# Tuning a minibinder against a Novosphingobium endonuclease

The target is a DNA/RNA non-specific endonuclease from Novosphingobium.

Target sequence: MPLEPYQILTNSLMAMRPGSDDWGGVLHELEAIWRQRYPKRSLDSWNPATRTGKRAASDLVWVSLNEFGMLDKHGIAYLFDIVGERLVGAYMVSQGKNPVSRKGEPDDRLKGHPLHDSSLFDRGHTIAHTLGGGCDINVVAQNSTVNRSGRRSMATGFRTLERRAVETPGSLYFVHWLYTGATGGEQVPTGVEQGLLLPRQAPEVYRFDN

Starting binder: GETVRRTASEQLRHAAKRYESMRDNFLALAEFFEENGDPEVEAPVEALSNRSAMFRFFIELLKIARDM

A model of the two together, with the target as the first chain:
Amino acid sequence: MPLEPYQILTNSLMAMRPGSDDWGGVLHELEAIWRQRYPKRSLDSWNPATRTGKRAASDLVWVSLNEFGMLDKHGIAYLFDIVGERLVGAYMVSQGKNPVSRKGEPDDRLKGHPLHDSSLFDRGHTIAHTLGGGCDINVVAQNSTVNRSGRRSMATGFRTLERRAVETPGSLYFVHWLYTGATGGEQVPTGVEQGLLLPRQAPEVYRFDN
Amino acid sequence: GETVRRTASEQLRHAAKRYESMRDNFLALAEFFEENGDPEVEAPVEALSNRSAMFRFFIELLKIARDM
């Protein structure tokens, strides 16, 4: 059970005031966890919108989107590898259920997210549409069993935590895609970690094979 | 599928916010180039009207900015 790397978030979560929306310390640690485990040599990142971080030689870029206008001013933060053209992870603070329907919206899928046209993989949303996730950067080749787990039962599955995030406005929800850097499948992750964080509570994190 | 009931003006305002977020990322990168060096680049024509092609072009521009 891969909770161990996220245990370092416990002190920062316990230090938050009850009901706080100041996630800065927690997010600093979360980014460090993701960057240290990413299979690129450079662990630096940059954010061109805020002019922060280390640009030169960095493969990792922060992009923030609020495609449905229903999230807070920070939106969904995506950490994206622009060289490998693959998503490392995303986080957002839940504002409850997205009121905008998917029905009738154009869905121009990102070319860099390989759907290998098998029953094993879906074009999965990293951040669920119900939480405010859109398409393009948010779409990853997700194992069909993982993508659909927890839909029809209350057993713990990937969709179980998505629903809890929807039901828990103010929680910080994140998804981190795991890669081995391996042959032919560098854009298809081999694992996923999914977390729901609340001030004054231990981190709740699950890992699934992809 | 599910639908969301709103007034027509509310539907339009929600749609506008969605595109505004992507626009803001484009404008921030444009400002970066204006301040740090502004090379001429060729855009695929489909990036003018296809959202996925537009995102891929945005990624290419990020690569250029990284290397500057």

All structures and binding effects here are computed predictions, not experimental findings.

## Round 1: F32E and K63D

What is the net effect of F32E and K63D on the starting binder, our first reference?

Prediction: A large loss in binding.

In the reference, F32 on helix 2 rests against target R55, while K63 on helix 4 touches target I82 and forms a salt bridge with target E85. The variant cannot be placed reliably. Repulsion between the new aspartate and that glutamate may contribute.

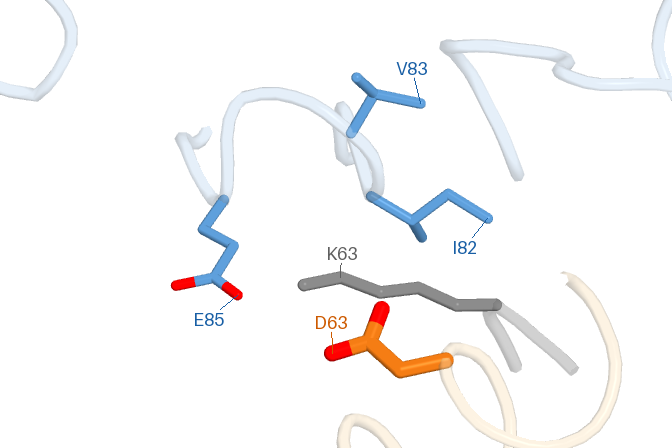
K63D beside target I82, V83 and E85, with the old side chain gray, the new one orange and target residues blue. These views use one predicted model apiece and draw its polar contacts as dashes; a bond that most other predictions lack is treated as absent in the text.

## Round 2: R56P and R66H

Are R56P and R66H tolerated without loss of affinity?

Prediction: No, affinity drops.

On helix 4, binder R66 bridges to target D59 and hydrogen-bonds with target R55, A57 and S58. Histidine keeps the S58 bond, loses the other two and reduces the salt bridge to a hydrogen bond. Binder R56 only grazes the target, but proline there could distort the helix.

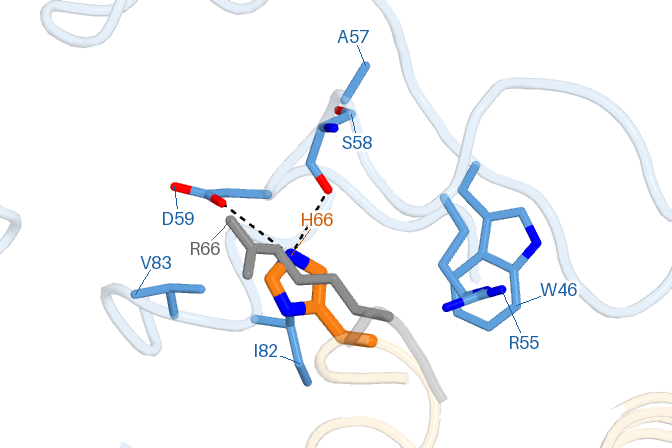
R66H near target R55, A57, S58, D59 and I82.

## Round 3: K63L and R66L

With K63L and R66L, does the binder hold on any differently?

Prediction: Yes, its hold is far weaker.

No dependable pose emerges. Leucines could still offer nonpolar surface to target I82, but cannot pair with target E85 or D59, suggesting that helix 4 needs its positive charges here.

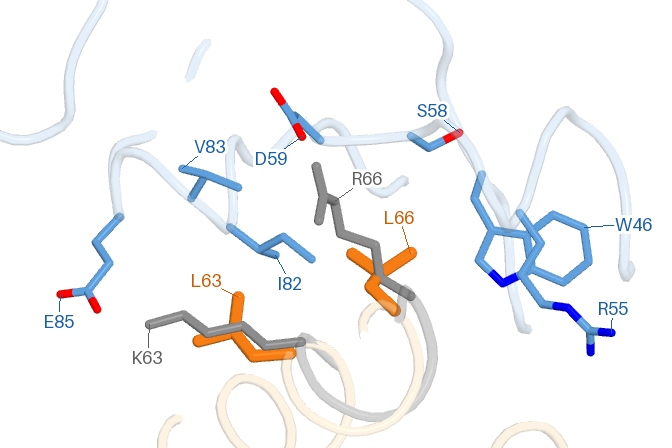
R66L and K63L near target D59, I82 and E85.

## Round 4: S21A, F32H, K63L and A65N

Does combining S21A, F32H, K63L and A65N gain or lose affinity?

Prediction: It loses a great deal.

The new contacts are uncertain. In the reference, the binder's loop residue S21 hydrogen-bonds to the backbone of target N66, and binder A65 makes a backbone bond to target R55. Losing binder K63 is again a suspect, though no mutation is isolated.

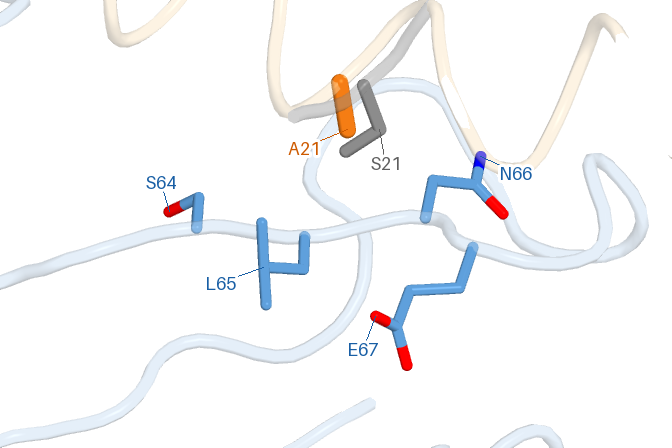
S21A, laid onto the earlier design's pose, near target L65, N66 and E67.

## Round 5: F32M and E60D

What is the net effect of F32M and E60D?

Prediction: A gain in binding, making this the new reference.

Flexible methionine keeps the contact with target R55 and adds target W46. On helix 4, D60 still sits near a like charge, target E85, although its shorter side chain might ease the repulsion. Binder F58 also meets target V63. Either mutation could be responsible.

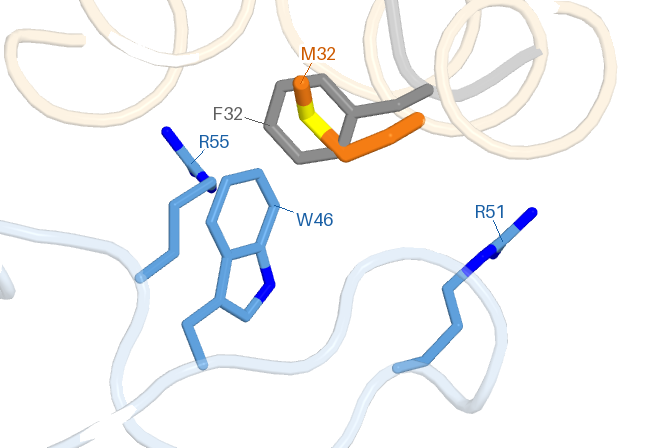
F32M near target W46, R51 and R55.

## Round 6: E2D and N25F

Can the binder take E2D and N25F without losing affinity?

Prediction: Yes, affinity even improves, and both carry forward.

On helix 2, position 25 trades a hydrogen bond to the backbone of target S64 for packing against target P48, A49, W62 and V63. Covering this nonpolar patch plausibly helps. Binder position 2, in a loop, lets go of target K103.

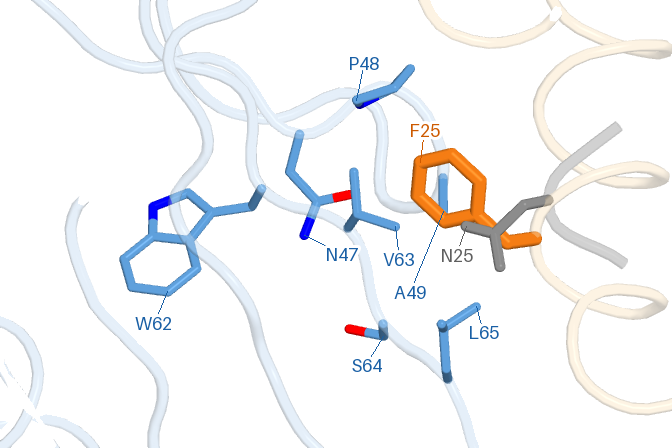
N25F near target P48, A49, W62, V63 and S64.

## Round 7: F25N and M32F

If we swap in F25N and M32F, does the grip change?

Prediction: Yes, it weakens sharply.

Binder N25 recovers its bond to target S64 but leaves the nonpolar patch, and binder L29 loses target P48. Binder F32 touches target W46, as methionine did, plus target R55. The lost packing may be costly in this particular sequence.

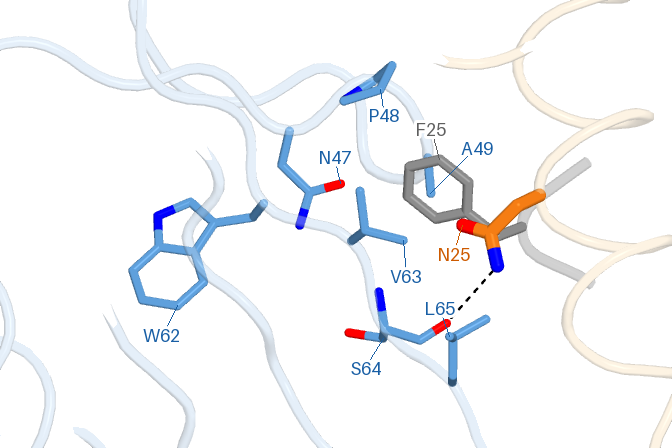
F25N near target P48, A49, W62, V63 and S64.

## Round 8: F58H and L62F

Do F58H and L62F raise or lower affinity?

Prediction: They lower it greatly.

On helix 4, H58 gives up target V63, while F62 leaves target V61 and I82 for W46. The whole binder shifts. A more polar group at 58 and a bulkier one at 62 may fit this hydrophobic surface poorly.

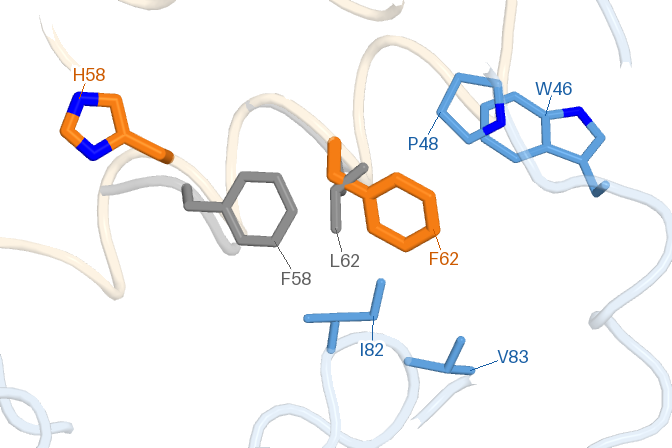
L62F and F58H near target W46, P48 and I82, with the old binder laid onto the new pose.

## Round 9: R51E and F55D

What do the binder mutations R51E and F55D do to binding overall?

Prediction: They cause a large loss.

On helix 4, binder R51 forms salt bridges with target E67 and D136, and binder F55 lies against target D136 and I137. Neither replacement keeps a steady contact. Two negative charges probably make poor partners for an already acidic region.

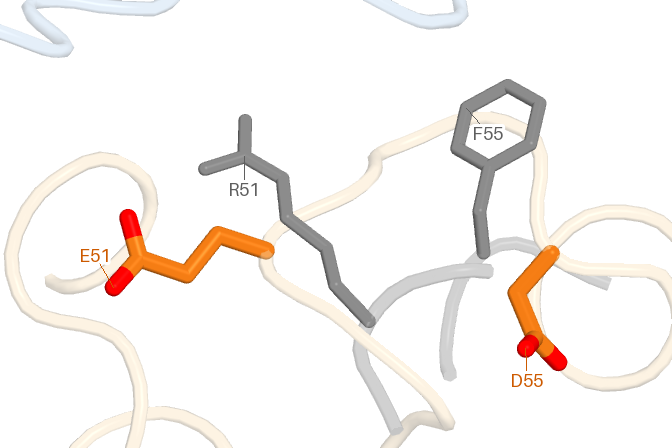
R51E and F55D, with the old binder laid onto the new pose and no target residue close enough to draw.

## Round 10: S21A, M32S, S52V and F55N

Are S21A, M32S, S52V and F55N tolerated together?

Prediction: No, affinity falls steeply.

The variant has no trustworthy placement. Small polar residues at binder positions 32 and 55 presumably sacrifice packing with target W46 and I137. On helix 4, valine also lacks the hydroxyl of S52, which bonds to the backbone of target D108.

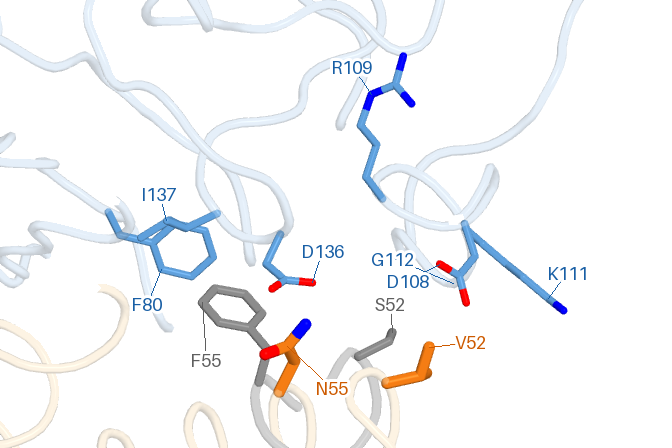
S52V and F55N near target F80, D108, D136 and I137.

## Round 11: S21D and F25W

Do S21D and F25W change the binder's hold?

Prediction: Yes, it loosens.

Binder D21 touches target E67 as serine did, but now brings a like charge. The larger W25 keeps target P48 and V63 and adds S64, while losing A49 and W62. Repulsion, poorer fit or both could explain the result.

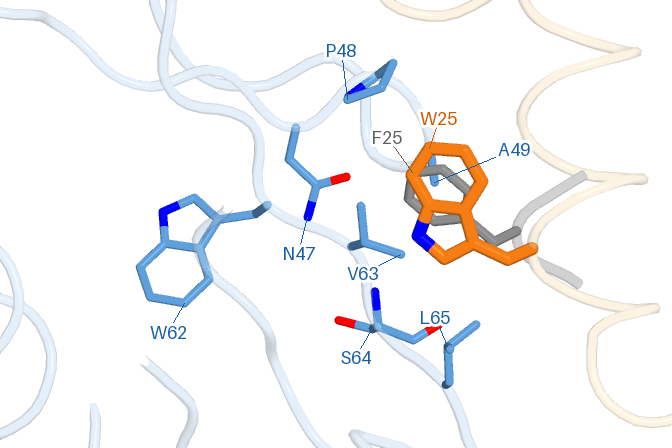
F25W near target P48, A49, W62, V63 and S64.

## Round 12: A28H and K63W

Is affinity gained or lost with A28H and K63W?

Prediction: It is lost, by a wide margin.

The binding arrangement becomes uncertain. On helix 2, little A28 sits against target A49, where histidine may be crowded. Tryptophan cannot replace the lysine's salt bridge to target E85.

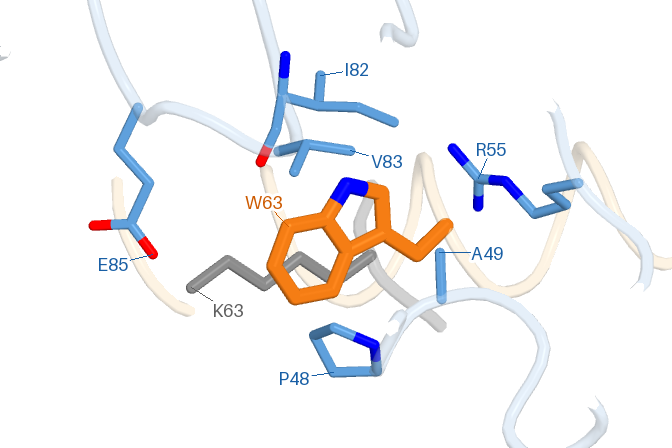
K63W with target I82, V83 and E85.

## Round 13: D2E, E20P, F25N and M32F

What is the net effect of D2E, E20P, F25N and M32F?

Prediction: A gain in binding, and this becomes the reference.

Binder N25 again exchanges packing for a bond to target S64, and position 32 moves from target W46 to R55. That same pair fares badly in round 7, so the difference lies with D2E, E20P or both. Neither loop position touches the target steadily, before or after, so contacts do not explain the gain. Proline might stiffen its loop in a useful shape.

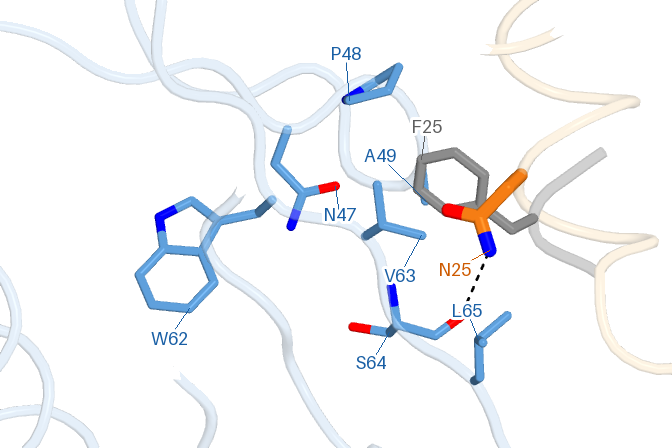
F25N beside target P48, W62, V63 and S64.

## Round 14: E31D, F55Y, L62M and K63R

Does affinity survive E31D, F55Y, L62M and K63R?

Prediction: No, it drops heavily.

On helix 2, the shorter D31 loses the salt bridge to target R51. Binder Y55 leaves target I137 and hydrogen-bonds to target E67. Binder M62 retains target V61 but loses W46, P48 and I82. Since binder R63 preserves the bridge to target E85, the other mutations look like the likelier causes.

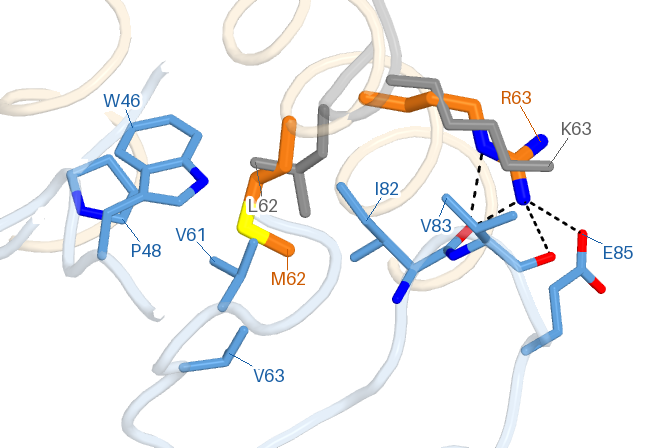
L62M and K63R near target W46, P48, V61, I82 and E85.

## Round 15: N25E and F32Y

With N25E and F32Y, does the binder grip any differently?

Prediction: Yes, it grips less well.

Binder E25 keeps the bond to target S64 and adds target V63. Binder Y32 now hydrogen-bonds to target R55 and leans on target W46 and P48, while binder L62 loses W46. Tyrosine may compete with that leucine, but the contacts give no clear explanation.

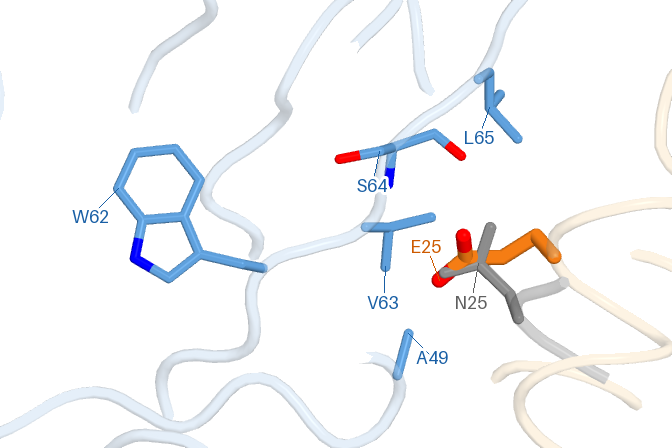
N25E near target W62, V63 and S64.

## Round 16: E35K and S52P

Do E35K and S52P gain or lose affinity?

Prediction: They lose affinity.

On helix 2, K35 turns a salt bridge with target R51 into a meeting of positive charges. Binder P52 loses the hydrogen bond that serine now makes to target D136, and may also strain helix 4.

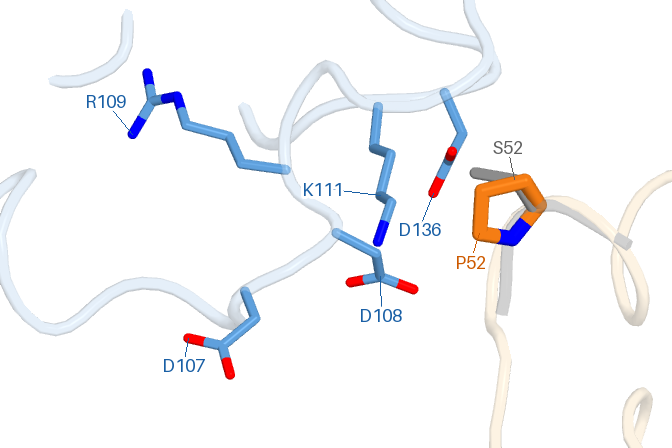
S52P near target D108, R109 and D136.

## What this target wants

The best design comes from round 13 and is predicted to bind far better than the start. After the reversions, it differs only by E20P and E60D, neither tested alone.

Final binder: GETVRRTASEQLRHAAKRYPSMRDNFLALAEFFEENGDPEVEAPVEALSNRSAMFRFFIDLLKIARDM

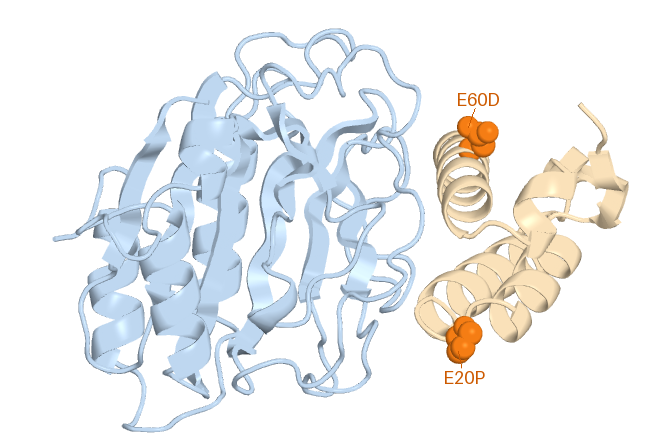
The final complex, with the target pale blue, the binder pale orange and the side chains changed by E20P and E60D as orange spheres.

The predictions favor a hydrophobic face on helix 4: F55 against target I137, F58 against target V63, I59 against target F80 and I82, and L62 among target W46, P48, V61 and I82.

They also favor complementary charges around that face. Binder R51 pairs with target E67 and D136, K63 with target E85, and R66 with target D59. On helix 2, binder E31 and E35 pair with target R51.

Elsewhere, the favored binder keeps small residues at 21, 28 and 52, with proline at 20 and aspartate at 60. Positions 25 and 32 depend on context: phenylalanine or asparagine can serve at 25, and methionine or phenylalanine at 32.

The predictions disfavor new like-charge pairings, polar or reshaped side chains on the hydrophobic face, and proline within helix 4. Because every round changes several residues, these preferences are inferred from combinations.